# Designing an antibody against a HicB-like antitoxin

How can one binder cover a greasy surface while satisfying the charges around it? Our site, on a HicB-like antitoxin domain protein from unclassified Candidatus Peregrinibacteria, mixes helical leucines and alanines with acidic side chains, histidine-bearing strands and short loops. Burying nonpolar groups generally pays, whereas burying polar groups costs energy unless they find partners.

Target sequence: MKSRSAKSSSVRNYLAVFEPAEEGGFVVHFPGLPGCHTQGENFEEAKVHASEAVELYLLAMCDLGEELPAPTYQSIVVNISADLRK

Starting antibody Fv: VH: EVKLQESGGGLVQPGGSMKLSCVASGFTFSANSMSWVRQSPEKGLEWVAEILSKRDGGATHYAESVKGKFIISRDDSKSRLYLQMNSLRAEDTGIYYCVLVDLAAGAFPYWGQGTSVTVSS VL: DIQLTQSPAFMAASPGEKVTITCSVSSSINSKLLHWYQQKSETSPKPWIYGASNLESGVPVRFSGSGSGTSYSLTISSMEAEDAATYYCQQFRPHLLTFGGGTKLEIK

The predicted pose of the binder on its target:
Amino acid sequence: MKSRSAKSSSVRNYLAVFEPAEEGGFVVHFPGLPGCHTQGENFEEAKVHASEAVELYLLAMCDLGEELPAPTYQSIVVNISADLRK
Amino acid sequence: EVKLQESGGGLVQPGGSMKLSCVASGFTFSANSMSWVRQSPEKGLEWVAEILSKRDGGATHYAESVKGKFIISRDDSKSRLYLQMNSLRAEDTGIYYCVLVDLAAGAFPYWGQGTSVTVSS
Amino acid sequence: DIQLTQSPAFMAASPGEKVTITCSVSSSINSKLLHWYQQKSETSPKPWIYGASNLESGVPVRFSGSGSGTSYSLTISSMEAEDAATYYCQQFRPHLLTFGGGTKLEIK
């Protein structure tokens, strides 16, 4: 895991999960931030809303003097080349 | 378009019970936390309870004034939010709103029309 | 717990008059988390000003919001009859919404 500098302690990274919505567009939630969610009519809008949502959520925690949740998850893409047909 | 419609209010005697319902449409209900807010002349607007989405663990949170008396629940297959209210007292009288909070663009809640609850002998 | 105190609880204003409604917060908050609602008789609260100073779509430009830390205000530069309503401030927090007691504004 690459360590971030303590001198730039205001920068935090949180995983956002985008899922297609039944009505079109995307819904977004953040593992580790219970109740932090938003949506957008398309992926680009959902990305903007995701940034806004996490910022407001964390600012509210700061206003309460609460310790911020663990900031990062690691993710990988696993490629499947096996023939899954029968 | 987000639509929230409450029902189940009415007149109830002190000590009684009542279950409110809210039907939701125009958004992915199962992906969102939902809340109840009530309004009375004496206390104005007062947050009552919240239930998180299933993927966030379905946790519930309550205002201290209703803890142990009210139970928030949801049925995602029907896009419905519920509030079971027990041991009702006069101070529980008010208009109860079903509320959706979306954190994007200022985190304004969407409000239903409200259902009236009167606790009176 | 954070408390929001609105003042005045009630006021009346003549057409054309400048109106200022205040919301005091018991401890400093980020202004992006402070919102205002307008509520007219027998209707649900309507989003009005978000993040202390940003007007919702359709809100007349005679409305403005300002403030930071513990002191916030909603201002109507020139009162109109349609502005008679109750105004609430609200603070967003995870797992809790906190509201001011409201300011009932009437037209003279």

Every structure here is predicted, and every binding outcome is inferred from those models rather than measured. Binder residues are marked HC (heavy chain) or LC (light chain), and unmarked residues belong to the target. Numbering is sequential along each chain. Each mutant is built from, and compared with, the reference, meaning the best design up to that point.

## Mutant 1

The change is HC Gly106Ala + LC Arg93Gln, and the predicted hold on the target is tighter. HC 106, in CDR-H3, only grazes Leu56 before and after, while LC 93, in CDR-L3, rests against Leu64 as either residue. HC Ala105 loses its backbone hydrogen bond to Glu52, so the contacts do not explain the gain. Alanine may stiffen the loop. This mutant becomes the reference.

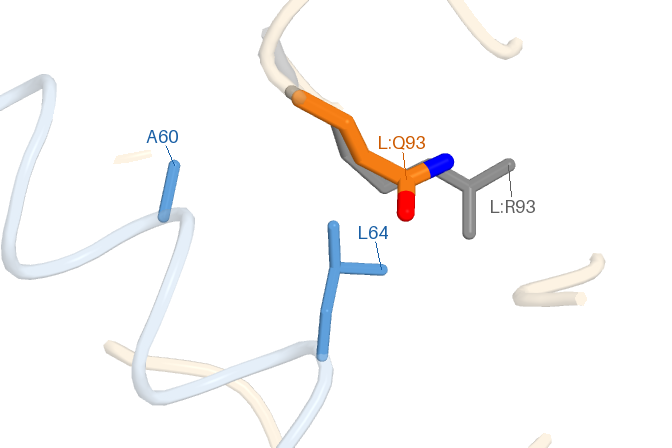
LC Arg93Gln beside target Ala60 and Leu64, with the old side chain gray, the new one orange and the target blue. In every panel, a dashed line is a polar contact in that particular model; the discussion ignores those that don't recur across predictions.

## Mutant 2

Computed against the reference, HC Arg55Asn + LC Leu33Thr is about flat for binding. In CDR-H2, asparagine gives up arginine's salt bridge to Glu19 but hydrogen-bonds to His29. In CDR-L1, threonine loses leucine's contact with Leu59 but hydrogen-bonds to Asp63, as LC Gln91 now does too. The new polar contacts plausibly offset the losses. The reference stays.

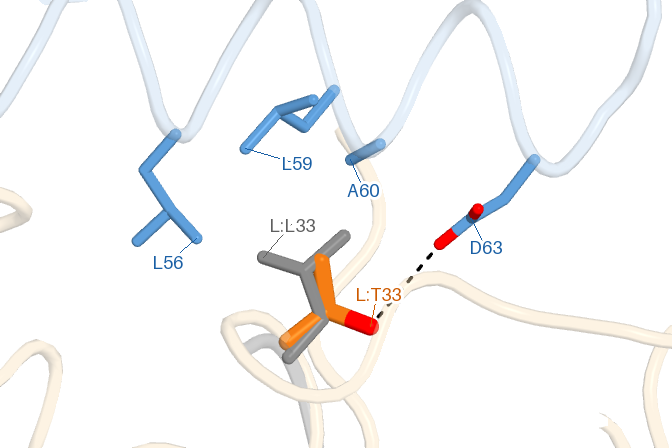
LC Leu33Thr with target Leu56, Leu59, Ala60 and Asp63.

## Mutant 3

HC Ser53Thr + LC Leu96Arg, placed in the reference, shifts predicted binding favorably. Neither position, in CDR-H2 and CDR-L3 respectively, touches the target consistently before or after, and HC Thr28 loses a hydrogen bond to Glu23. Any benefit seems indirect, perhaps through loop shape or added positive charge facing an acidic site. We adopt both swaps.

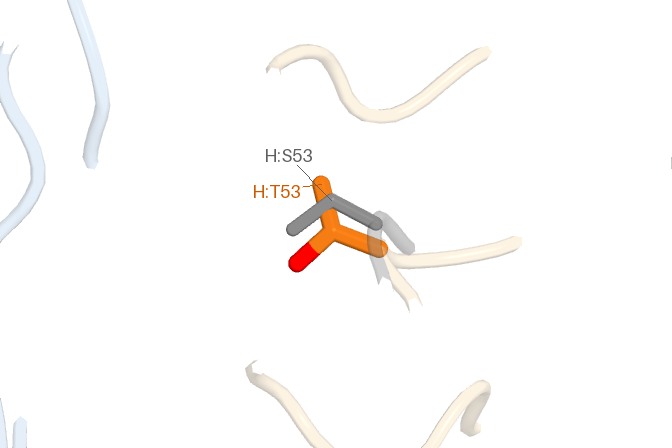
HC Ser53Thr, with no target residue near enough to be drawn.

## Mutant 4

Introduced into this binder, HC Leu52Phe + LC Ser28Asn + LC Ile29Asp + LC His95Lys is a predicted setback. The phenylalanine extends contact from Pro34 to Gly35, the lysine loses histidine's contact with Pro34, and LC 28 stays peripheral. In CDR-L1, LC Asp29 puts a carboxylate near Asp63, where isoleucine lay against it. Repulsion is a likely contributor, though the swaps are not separated. We keep the reference.

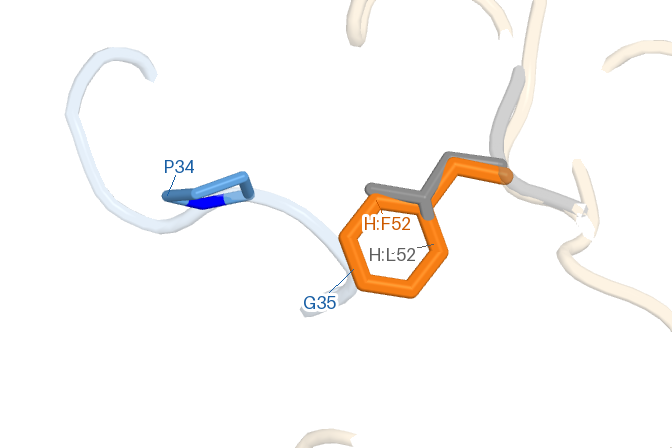
HC Leu52Phe with target Pro34 and Gly35.

## Mutant 5

With HC Arg55Ile + LC Leu33Ile, the modelled hold is looser. HC Ile55 still touches His29 but cannot pair with Glu19. LC Ile33 meets Ala60 and Asp63 while leaving Leu56 and Leu59, and LC Lys32 also loses Leu56. HC Thr28 regains a bond to Glu23. Unlike the polar residues of mutant 2, these side chains offer no hydrogen bonds in exchange, which may explain the difference. Neither is kept.

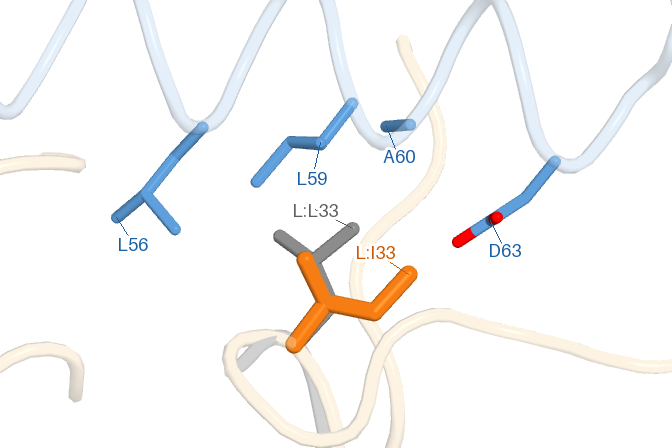
LC Leu33Ile with target Leu56, Leu59, Ala60 and Asp63.

## Mutant 6

Against the reference, HC Val101Ile + HC Asp102Gln + HC Ala107Lys + LC Ser28Arg computes as positive for binding. In CDR-H3, glutamine surrenders aspartate's hydrogen bond to Thr38 and only brushes His37 and Gln39. HC 101 and LC 28 remain marginal, and HC 107 makes no lasting contact. Elsewhere, HC Thr28 gains hydrogen bonds to Glu23 and HC Leu52 reaches Gly35, while LC His95 leaves Pro34.

Removing an acid and adding two bases may suit this acidic surface, although no single swap can take the credit. This is the new reference.

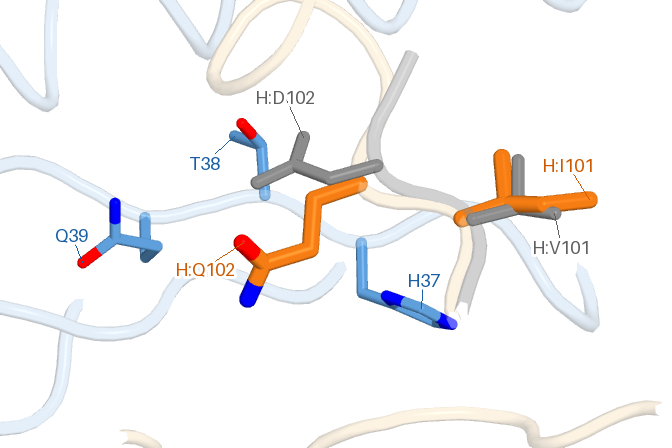
HC Asp102Gln and HC Val101Ile with target His37, Thr38 and Gln39.

## Mutant 7

LC Arg28Tyr + LC Phe92Asn shifts predicted binding sharply for the worse. LC 28 still only skims Asp63 but loses its charge. In CDR-L3, the small polar asparagine hardly reaches Ala60, which phenylalanine covered. The disturbance extends to CDR-H3: HC Leu103 loses Ala53 and its backbone bond to Thr38, and HC Ala104 loses His49. The aromatic ring may help support neighboring loops. The reference stands.

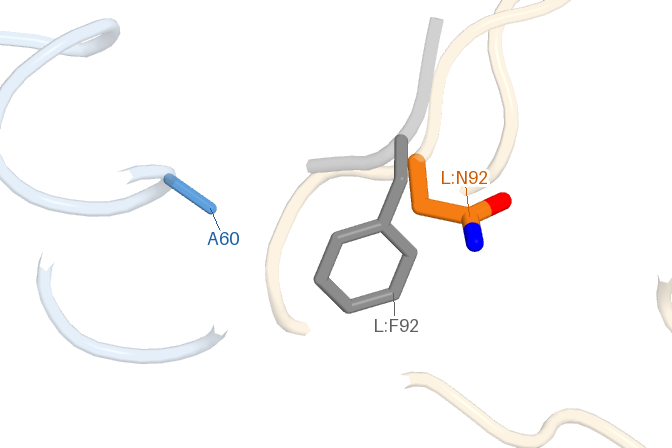
LC Phe92Asn with target Ala60.

## Mutant 8

HC Thr28Phe + LC Pro94Met is a setback for computed binding. In CDR-H1, threonine hydrogen-bonds to Glu23 through both backbone and side chain, whereas phenylalanine only leans on Val27. In CDR-L3, methionine keeps Tyr57 but trades Ala60 for Met61 and lacks proline's rigidity. Either loss could matter, and we discard the pair.

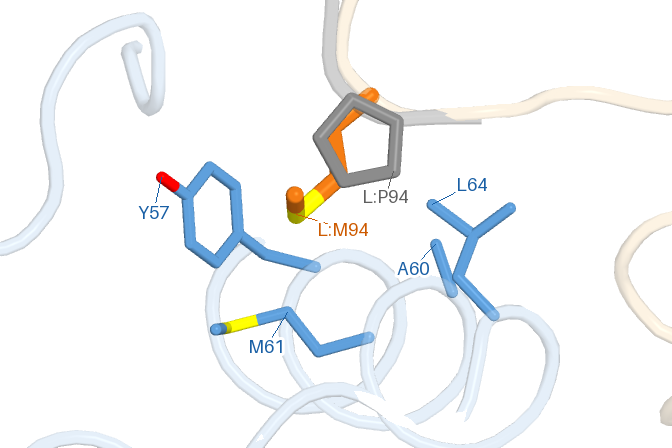
LC Pro94Met with target Tyr57, Ala60, Met61 and Leu64.

## Mutant 9

The change is HC Ala105Arg + LC Arg28Ser + LC Gln93Arg + LC Arg96Leu, and the predicted hold loosens. The LC swaps restore starting residues with little change in their own contacts. HC Arg105 forms a salt bridge with Glu52 but gives up alanine's contact with Gln39 and backbone bond to Thr38. HC Leu103 also loses its Thr38 bond, HC Ala104 leaves Glu52, and LC Ile2 leaves Asp63. The salt bridge may come at the price of displacing CDR-H3, though the reversions could contribute. The reference is unchanged.

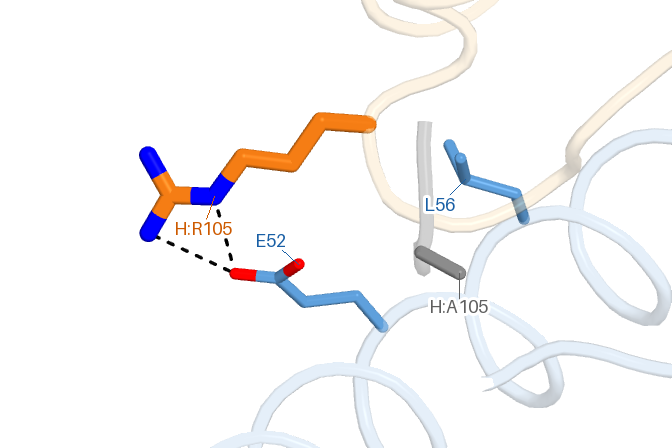
HC Ala105Arg with target Glu52 and Leu56, the old binder overlaid on the new pose.

## Mutant 10

Compared with the reference, HC Thr28Leu + LC Gln91Ile computes as negative for binding. Leucine, like phenylalanine earlier, exchanges the Glu23 hydrogen bonds for contact with Val27. LC 91 loses its faint contact with Asp63, and HC Ala105 leaves Gln39, while LC Pro94 gains Met61 and LC His95 regains Pro34. Both nonpolar replacements at HC 28 accompany a decline, suggesting that Glu23 needs a polar partner. We keep neither swap.

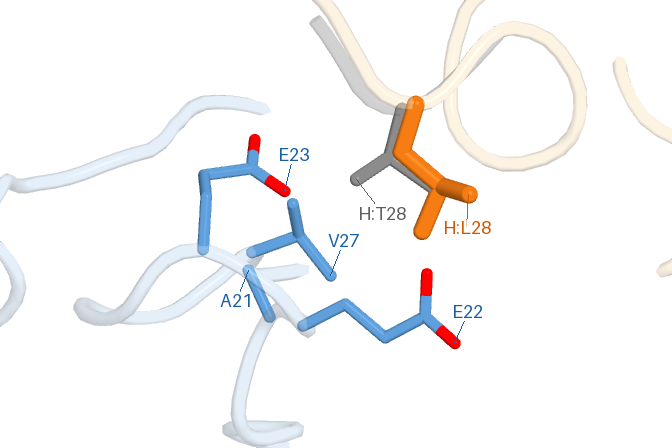
HC Thr28Leu with target Ala21, Glu22, Glu23 and Val27.

## Mutant 11

Placed in the reference, HC Asp56Gly + HC Leu103Ala + LC Ile29Met + LC Phe92Leu shifts predicted binding very unfavorably. The model finds no reliable binding position, so we can read only the old contacts. HC Leu103 lies against Ala53, Leu56 and Tyr57, and HC Asp56, in CDR-H2, bonds to the Gly35 backbone. LC Ile29 meets Asp63, and LC Phe92 covers Ala60. Shrinking several of these side chains together probably removes too much support. The reference stays.

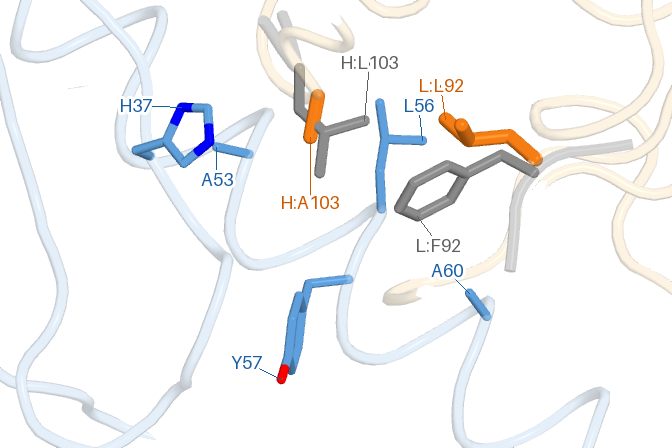
HC Leu103Ala and LC Phe92Leu with target His37, Ala53, Leu56, Tyr57 and Ala60.

## Mutant 12

Introducing HC Asp56Met + HC Ile101Val sets predicted binding back. Methionine touches Pro31 and Pro34 but lacks aspartate's hydrogen bond to Gly35. HC Leu52 also loses Gly35, although LC His95 regains Pro34. HC 101 only grazes His37 either way, so the weakened grip at Gly35 is the more visible candidate cause. We retain the reference.

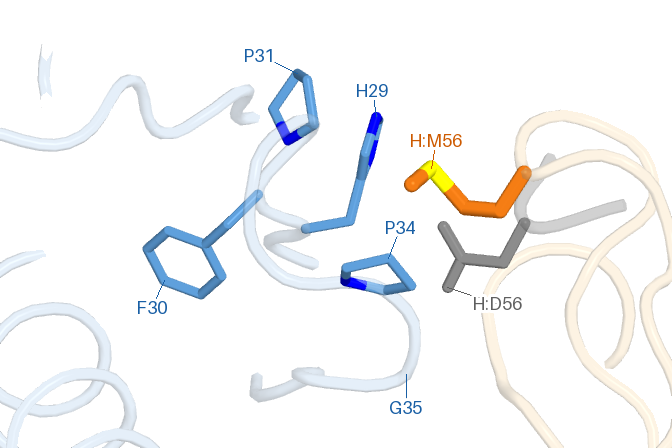
HC Asp56Met with target His29, Phe30, Pro31, Pro34 and Gly35.

## Mutant 13

With HC Leu52Pro + HC Leu103Asp, the modelled hold is far looser. Proline abandons Pro34 and Gly35. Aspartate hydrogen-bonds to Thr38 and still touches Ala53 but loses Leu56 and Tyr57, putting a charge where leucine met nonpolar surface, which is probably costly. HC Ala104 also loses His49 and Glu52, and HC Ser33 no longer nestles against His37. Both swaps are dropped.

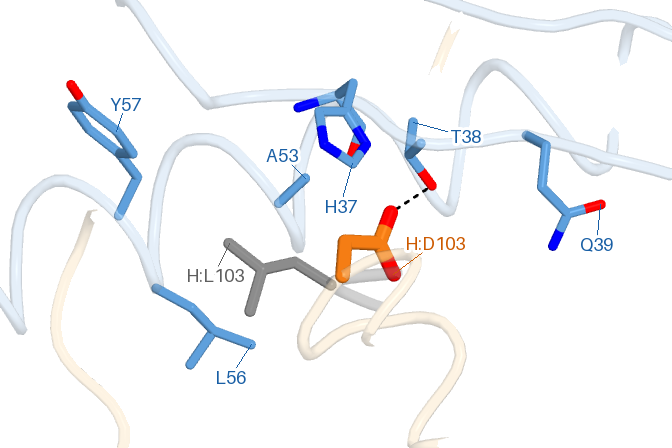
HC Leu103Asp with target His37, Thr38, Gln39, Ala53, Leu56 and Tyr57.

## Mutant 14

Computed against the reference, HC Asp56Ile + HC Leu103Val + LC Ile29Thr + LC Pro94Trp is strongly negative for binding. No trustworthy complex emerges, so explanations are tentative. Isoleucine cannot replace aspartate's hydrogen bond, valine may be too short to reach Leu56 and Tyr57, and threonine offers Asp63 less surface. Tryptophan may crowd proline's place beside Tyr57 and Ala60. The reference stands.

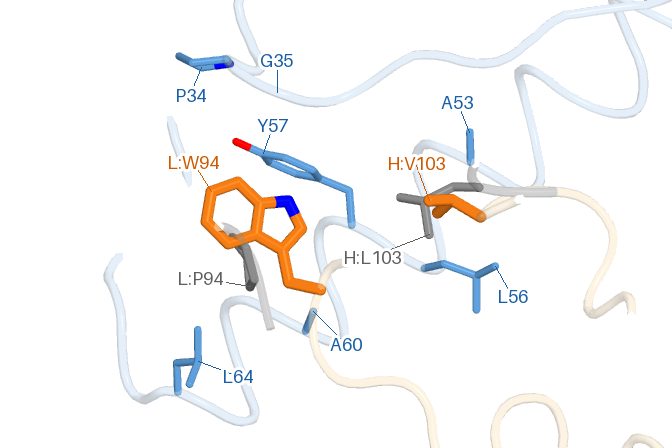
LC Pro94Trp and HC Leu103Val with target Pro34, Gly35, Ala53, Leu56, Tyr57, Ala60 and Leu64.

## Mutant 15

HC Asp56Tyr + LC Ile29Val shifts predicted binding steeply downward. Tyrosine loses the Gly35 bond but bonds to the backbone of Phe30 and Leu33, and touches Pro31, Leu33 and Pro34. Valine still meets Asp63, and LC His95 regains Pro34. These contacts do not explain so large a decline. Still, every replacement of HC Asp56 appears in a weaker mutant, suggesting that its particular fit matters. Neither swap is adopted.

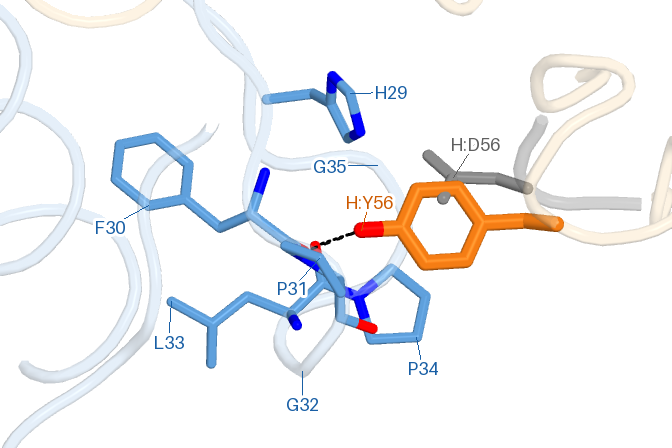
HC Asp56Tyr with the target stretch from His29 to Gly35.

## What this target wants

The best design is mutant 6, which includes the swaps of mutants 1 and 3. It has a confidently modelled interface and far better predicted binding than the start.

Final sequence: VH: EVKLQESGGGLVQPGGSMKLSCVASGFTFSANSMSWVRQSPEKGLEWVAEILTKRDGGATHYAESVKGKFIISRDDSKSRLYLQMNSLRAEDTGIYYCVLIQLAAAKFPYWGQGTSVTVSS VL: DIQLTQSPAFMAASPGEKVTITCSVSSRINSKLLHWYQQKSETSPKPWIYGASNLESGVPVRFSGSGSGTSYSLTISSMEAEDAATYYCQQFQPHRLTFGGGTKLEIK

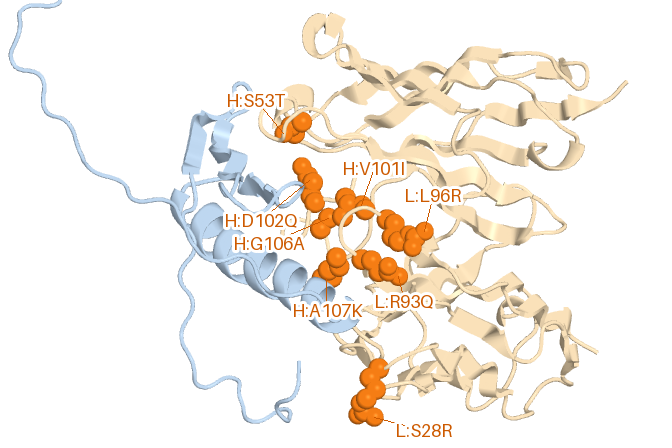
The final complex, target pale blue and binder pale orange, with side chains that differ from the start as orange spheres.

The predictions favor nonpolar cover for the helical surface: leucine at HC 103 against Ala53, Leu56 and Tyr57, an aromatic ring at LC 92, compact proline at LC 94, and leucine at LC 33. Small alanines at HC 104 and 105 accompany a close CDR-H3 fit, with backbone bonds to Thr38. HC Leu52 covers Pro34 and Gly35, and LC Ile29 lies against Asp63.

Around this core, they favor matched polar partners: HC Thr28 for Glu23, HC Asp56 for the Gly35 backbone, and HC Arg55 for Glu19 and His29, with asparagine tolerated there alongside LC Thr33. HC Asn32 and HC Ser33 hydrogen-bond to His37, and LC Lys32 pairs with Glu55, though these three are never varied.

Because swaps always come in groups, each preference is an inference. The predicted gains come with changes at the margins that together make the binder more positive. The models argue against shrinking or charging HC 103, placing an acid beside Asp63, and trading well-placed hydrogen bonds for hydrophobic bulk.